Designing an antibody Fv against ribosomal protein L38

The target is eukaryotic 60S ribosomal protein L38: MPKQIHEIKDFLLTARRKDAHSVKIKKSRDVVKFKVRCSKYLYTLCVSDAEKADKLKQSLPPGLSVQDL

The starting Fv, with VH and VL each numbered sequentially: VH: QVQLVQSGAEVKKPGASVKVSCKASGYTFTLAAINWMRQAPGQGLEWMGWILENFLTTKYADKFQGRVTFTLDTSISTAYMELSRLRSDDTAVYYCARADLEDTGLQYWGQGTLVTVSS VL: DVVMTQSPLSLPVTLGQPASISCRSSQSLLNDDGNNYLHWYLQKPGQSPQLLIYKASNRASGVPDRFSGSGSGTDFTLKISRVEAEDVGVYYCMQTLVYPATFGQGTKLEIK

Structure prediction before any mutation:
Amino acid sequence: MPKQIHEIKDFLLTARRKDAHSVKIKKSRDVVKFKVRCSKYLYTLCVSDAEKADKLKQSLPPGLSVQDL
Amino acid sequence: QVQLVQSGAEVKKPGASVKVSCKASGYTFTLAAINWMRQAPGQGLEWMGWILENFLTTKYADKFQGRVTFTLDTSISTAYMELSRLRSDDTAVYYCARADLEDTGLQYWGQGTLVTVSS
Amino acid sequence: DVVMTQSPLSLPVTLGQPASISCRSSQSLLNDDGNNYLHWYLQKPGQSPQLLIYKASNRASGVPDRFSGSGSGTDFTLKISRVEAEDVGVYYCMQTLVYPATFGQGTKLEIK
């Protein structure tokens, strides 16, 4: 079941959960979508600022599987 | 060891602004948020919001939206809280605080900054 | 906003006796990760608050094991198994699940 996160801070906390398995990143014209798969939910953050999106990509936990689409 | 050291006490008149600093040491700024709280004399604690390190995104409690601004200077590891259009009921001790990355419990607190607003 | 209600607001305790402080929230603090985002702080006279318990039941580093937290959902308890003189101060619960984060009104613990 998808859920939306609205703050980068809350996405980072979610991505650090022990039940977070992977992150998919999809870039479109106006936004970059980050989706973290946890055991129960898929959490989505939309980032419209390209610099913040690049920084977020580099800030993900190192042990987390990341797929850049 | 993580330390948060705040600027000294301030006395202001109604209508003025105040800017409180919070210098962090003992760690490299990373992905945690610097939270701001206040405590009026003899009263409880009130959360004002946070600024996320390195991203500089902010969250403000609605009560303060439009009057408060959080900033961060990462080159000197210092966070700032500016509160404008001060009134007497803004008299309080202002605290900065930060959690560890995996938590939202505030492990590290500054010593507090008394701001007195009086005419 | 989530309202945090503490009881009692004033708690006189005899040295060496147990103490118990209740915190109730107006909505559940249980997150879908299985954690309750409820934290306990002690503010000793003239000092900044210090974290005692995070996520309902986890003791913060350096906190004596006579402090324990329990509860889930809307009802939470902080217990001190044997009160010492250094435990004097105001205890606050805080929720961080829902913006804005909110604190209880405080419980003043005193030695009688």

All structures and binding effects described here are computed predictions, not experimental measurements.

The first trial, VH p.Asn54Pro, is predicted to be neutral. Asn54 makes a backbone hydrogen bond to target Lys55, whereas proline only grazes that residue. Losing the bond seems to cost little, and the starting design remains the incumbent, the best so far and the basis for the next trial.

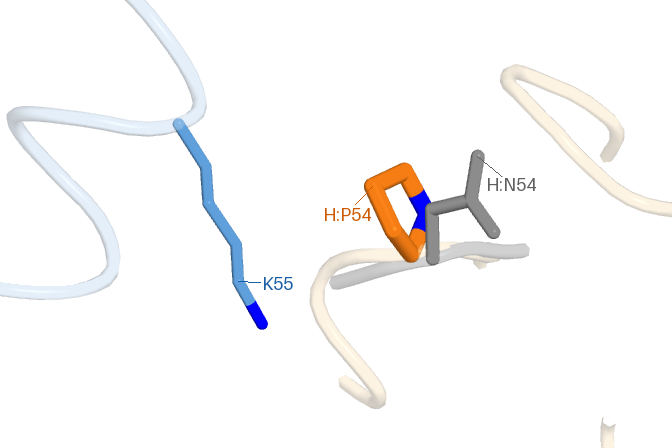
VH p.Asn54Pro beside target Lys55, with the old side chain gray, the new one orange and the target blue. In every panel, a dashed line is a polar contact in that particular model; only those that persist from model to model count as bonds in the text.

With VH p.Leu31Lys + p.Asn54Pro + p.Thr57Ile, predicted binding is much weaker. In the incumbent, Leu31 brushes target Leu12, Arg16 and Ser59, and Thr57 rests on target Lys52. The variant cannot be placed reliably. Since proline alone is tolerated, suspicion falls on the other two substitutions, perhaps on the new positive charge near Arg16.

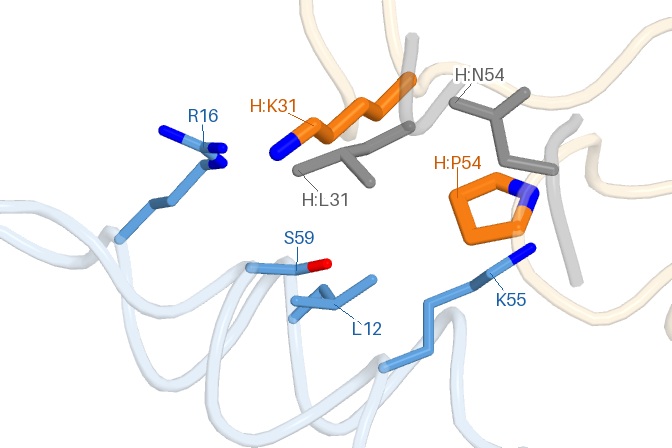
VH p.Leu31Lys + p.Asn54Pro overlaid on the earlier pose, with target Leu12, Arg16, Lys55 and Ser59.

VH p.Phe55Arg is predicted to be strongly deleterious. Phe55 nestles against target Ile8, Leu12, Lys55 and Leu56, a largely hydrophobic patch of helical residues. With arginine, no dependable binding mode emerges, probably because its charged tip is poorly suited to burial there.

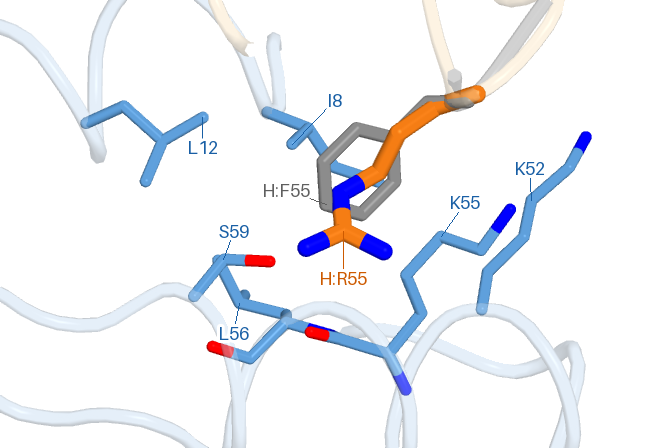
VH p.Phe55Arg overlaid on the earlier pose, near target Ile8, Leu12, Lys55 and Leu56.

VH p.Phe29Ser + p.Asn54Trp + p.Glu102Phe is predicted to be beneficial and becomes the incumbent. Trp54 keeps the backbone hydrogen bond to target Lys55 and adds packing against Lys55 and Gln58. Position 29 makes no lasting contact, and position 102 only skims target Leu13, before and after. The broad tryptophan ring is a plausible contributor, but its effect is not isolated.

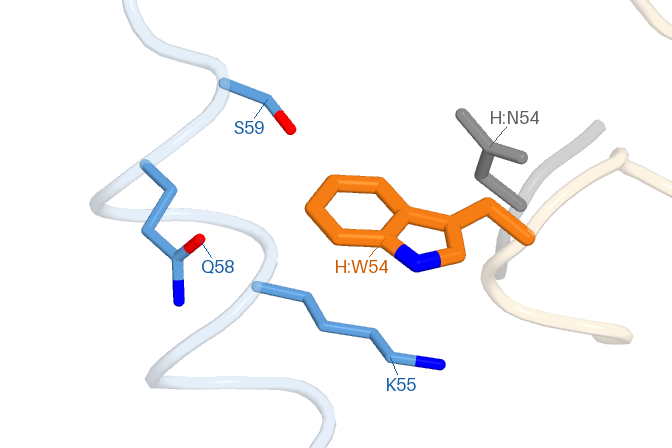
VH p.Asn54Trp with target Lys55, Gln58 and Ser59.

Combining VH p.Ala33Thr + p.Trp54Pro with VL p.Leu97Ser + p.Tyr99Leu makes predicted binding much weaker. VH position 33 loses target Lys9, and Pro54 holds target Lys55 but not Gln58. VL Leu99, lacking tyrosine's hydroxyl and ring, gives up the hydrogen bond and packing with target Asp10. The salt bridge from VL Asp32 to target Lys3 also breaks, so the damage is widespread and hard to assign.

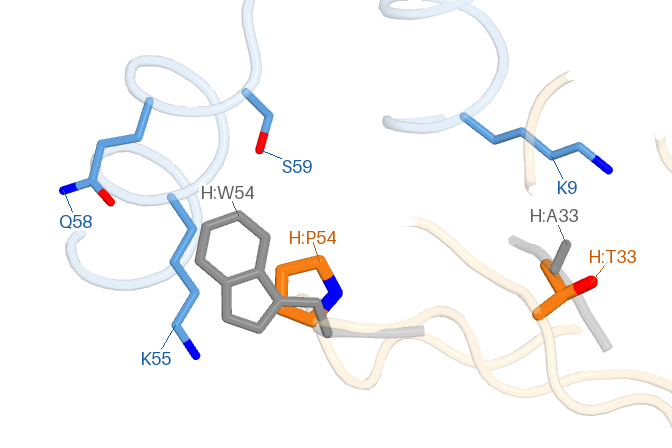
VH p.Trp54Pro + p.Ala33Thr with target Lys9, Lys55, Gln58 and Ser59.

On this incumbent, VH p.Ala99Phe is predicted to be strongly deleterious. Ala99 has no persistent contact with the target, and the variant yields no trustworthy complex, so the contacts do not explain the result.

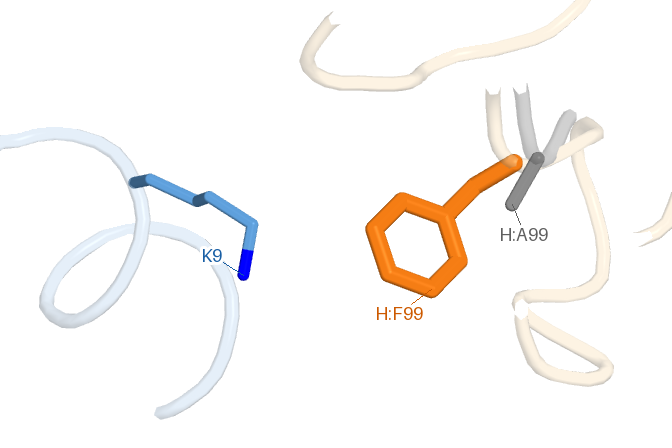
VH p.Ala99Phe overlaid on the earlier pose, with target Lys9.

For VH p.Phe55Tyr with VL p.Asp32Glu + p.Tyr99Phe, predicted binding is far weaker. The variant's placement is uncertain, leaving only the old contacts as clues. VH Tyr55 would bring a hydroxyl to the hydrophobic patch, and VL Phe99 lacks one to offer target Asp10. VL Glu32 lengthens a side chain that pairs with target Lys3 and Arg17 and hydrogen bonds to Tyr43. Any of these conservative changes could matter.

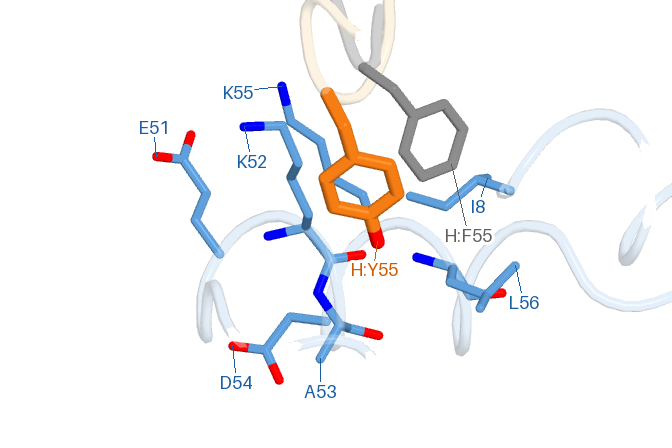
VH p.Phe55Tyr overlaid on the earlier pose, near target Ile8, Lys52, Lys55 and Leu56.

The trial of VH p.Ala33Phe + p.Thr58Arg + p.Phe102Leu gives much weaker predicted binding. Position 33 still lies against target Lys9, position 58 still grazes target Glu7, and position 102 trades a faint touch on target Leu13 for one on Arg16. These small differences do not account for so large a loss.

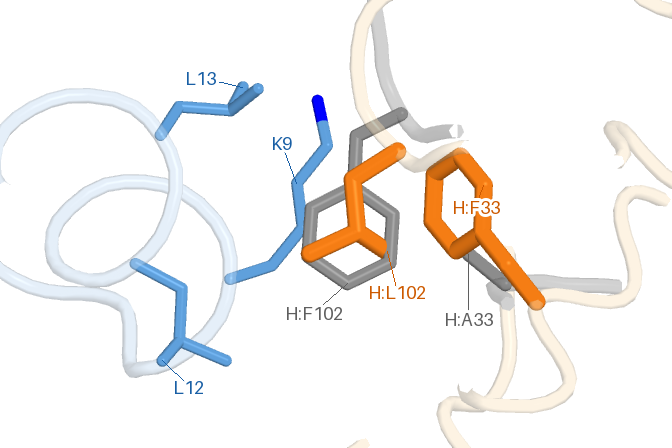
VH p.Phe102Leu + p.Ala33Phe with target Lys9, Leu12 and Leu13.

Together, VH p.Leu31Val + p.Leu101Phe and VL p.Asp32Gly + p.Tyr99Asp are predicted to be strongly deleterious. The Fv shifts on the target. VL Gly32 exchanges aspartate's salt bridges and tyrosine contacts for a backbone hydrogen bond with target Lys18. VL Asp99 leaves target Asp10 and pairs with Lys9, but sits near the like charge of Glu7. New packing of VH Phe101 on target Leu12 apparently cannot compensate.

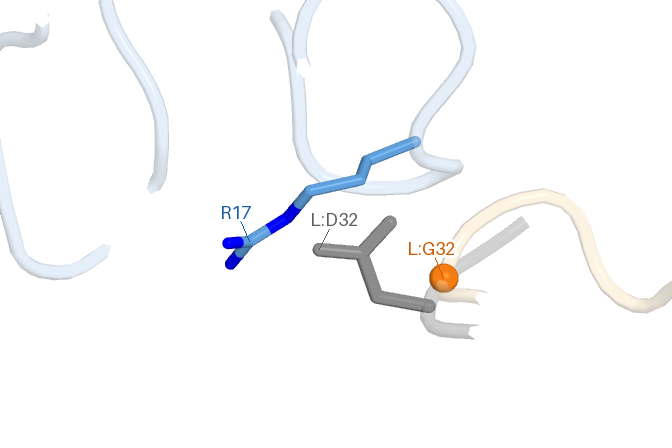
VL p.Asp32Gly near target Arg17, with the old binder overlaid on the new pose.

Combining VH p.Ala33Thr + p.Gln107Glu with VL p.Ala56Val + p.Leu97Ser makes predicted binding stronger, and all four substitutions are carried forward. VH Thr33 rests on target Lys9 as alanine did, the other three positions make no stable contact, and VL Asp32 loses its packing on target Tyr41. The contacts leave the gain unexplained. Thr33 and Ser97 also appeared in an unfavorable combination, which now points more toward their companions there, VH Pro54 and VL Leu99.

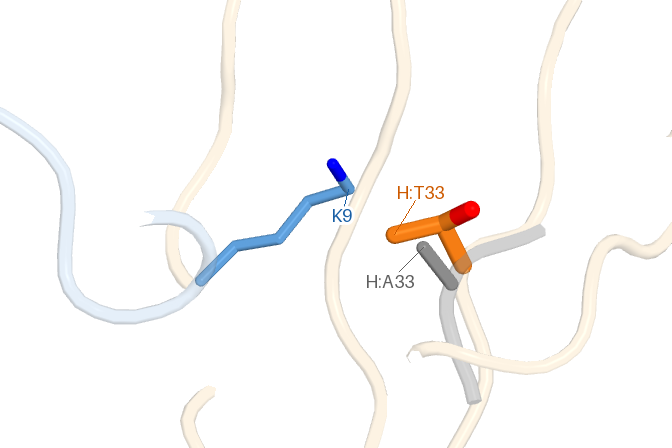
VH p.Ala33Thr with target Lys9.

Tried on the new incumbent, VH p.Ala99Phe is predicted to be beneficial and is kept. Like alanine, Phe99 makes no steady target contact, but nearby VH Leu101 now presses against target Leu13, suggesting an indirect effect on the shape of the third VH binding loop. The same substitution was strongly unfavorable before the previous four were added, so its effect depends on the surrounding sequence.

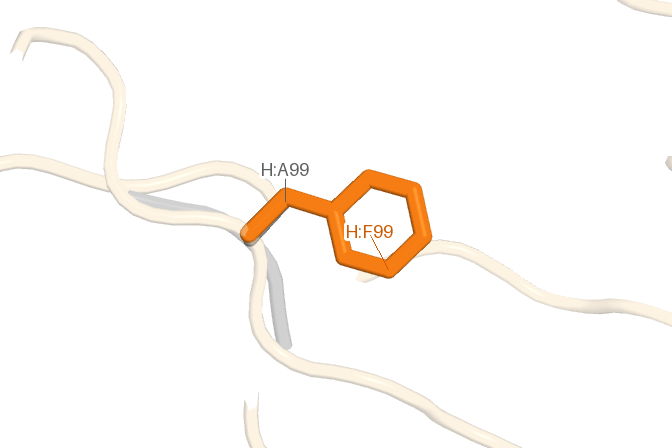
VH p.Ala99Phe, with no target residue near enough to be drawn.

Predicted binding is weaker with VH p.Trp50Glu. Tryptophan lies across target Glu7 and Lys9, while glutamate keeps only Lys9, adding a salt bridge to it. Meanwhile VH Leu101 loses target Leu13 and VL Tyr99 loses target Asp10. The large ring may support neighboring contacts in a way that a charge pair cannot.

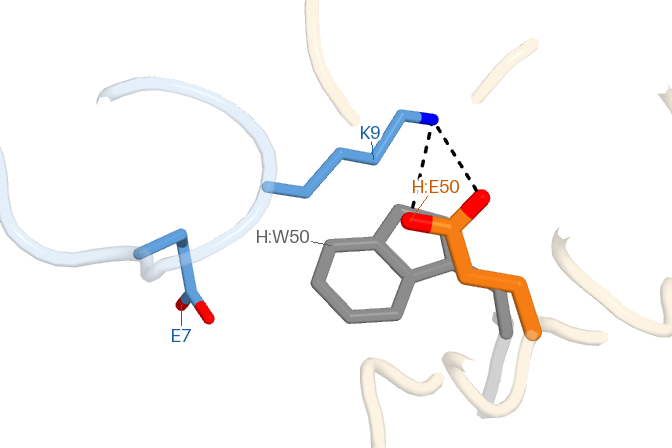
VH p.Trp50Glu with target Glu7 and Lys9.

VH p.Trp50Asp + p.Phe102Glu with VL p.Asp32Glu is predicted to be strongly deleterious. Asp50 and Glu102 form salt bridges with target Lys9 and Arg16 respectively, and VL Glu32 preserves the bonds to target Lys3 and Tyr43. However, the incumbent's Phe102 by now covers target Leu12, Leu13 and Arg16, and glutamate abandons both leucines. VL Tyr99 again loses target Asp10. The added salt bridges seem a poor trade for this packing.

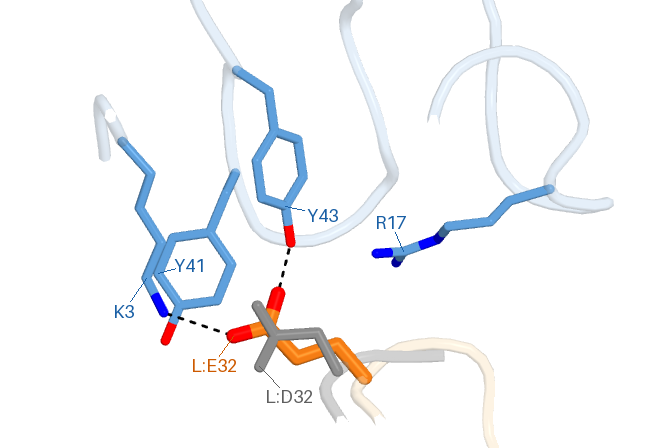
VL p.Asp32Glu with target Lys3, Arg17, Tyr41 and Tyr43.

With VH p.Phe102Arg and VL p.Asp32Leu + p.Asp33Leu + p.Tyr99Phe, predicted binding is far weaker, and no convincing complex forms in the model. Judging from the incumbent, the leucines remove negative charges beside target Lys3 and Arg17, arginine puts a positive charge near target Arg16, and phenylalanine drops the hydroxyl available to target Asp10. Their separate costs are unknown.

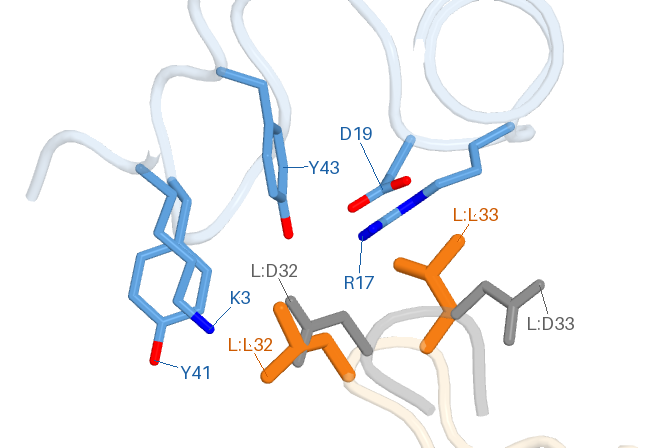
VL p.Asp33Leu + p.Asp32Leu overlaid on the earlier pose, near target Lys3, Arg17, Tyr41 and Tyr43.

VH p.Phe55Leu gives much weaker predicted binding. Leucine retains target Ile8, Lys55 and Leu56 but no longer reaches Leu12, and extra packing between VH Lys59 and target Glu7 does not rescue it. Hydrophobicity alone appears insufficient here, and the patch probably needs the size and flat shape of the phenyl ring.

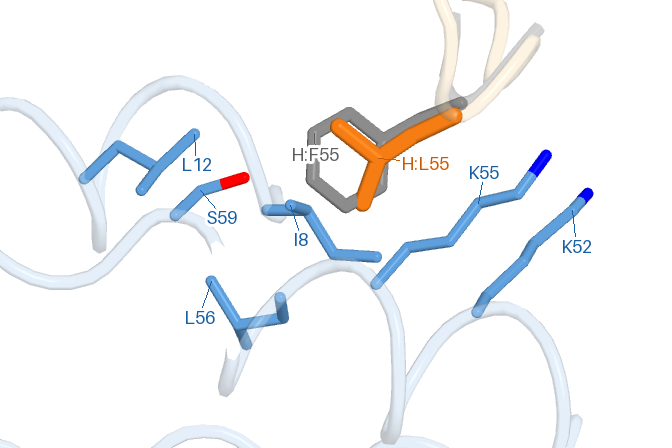
VH p.Phe55Leu near target Ile8, Leu12, Lys55 and Leu56.

The best design overall carries VH p.Phe29Ser + p.Ala33Thr + p.Asn54Trp + p.Ala99Phe + p.Glu102Phe + p.Gln107Glu and VL p.Ala56Val + p.Leu97Ser. Its predicted binding is much stronger than that of the starting design, and its interface is modelled with confidence.

Its sequence is: VH: QVQLVQSGAEVKKPGASVKVSCKASGYTSTLATINWMRQAPGQGLEWMGWILEWFLTTKYADKFQGRVTFTLDTSISTAYMELSRLRSDDTAVYYCARFDLFDTGLEYWGQGTLVTVSS VL: DVVMTQSPLSLPVTLGQPASISCRSSQSLLNDDGNNYLHWYLQKPGQSPQLLIYKVSNRASGVPDRFSGSGSGTDFTLKISRVEAEDVGVYYCMQTSVYPATFGQGTKLEIK

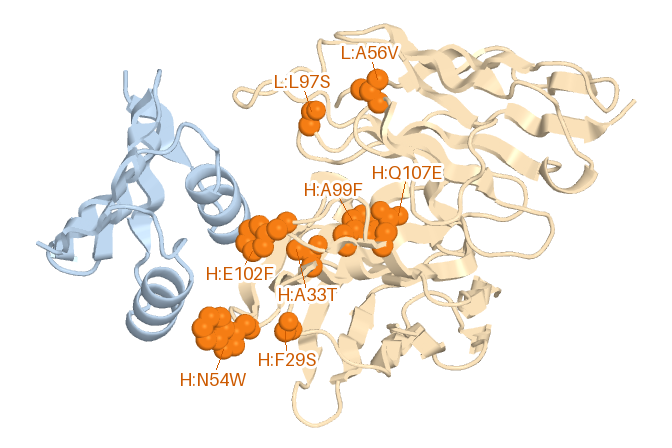
The final complex, with the target pale blue, the binder pale orange and side chains that differ from the start as orange spheres.

Against this target, the predictions favor broad nonpolar contact with the helices. The clearest case is VH Phe55 on target Ile8, Leu12, Lys55 and Leu56, followed by VH Trp50 across target Glu7 and Lys9. Around them, VH Leu52 and a small residue at VH 33 meet target Lys9, while VH Leu101 and Phe102 cover target Leu12 and Leu13. VH 54 is more tolerant, with tryptophan on target Lys55 in the best design.

The favored polar contacts are VH Lys59 with target Glu7, an acidic VL 32 with target Lys3 and Tyr43, and VL Tyr99 with target Asp10, although none of these positions is varied alone. The predictions argue against arginine or leucine at VH 55, against trading aromatic packing for salt bridges, and against assuming that a substitution without direct contact, such as VH p.Ala99Phe, behaves alike in every background.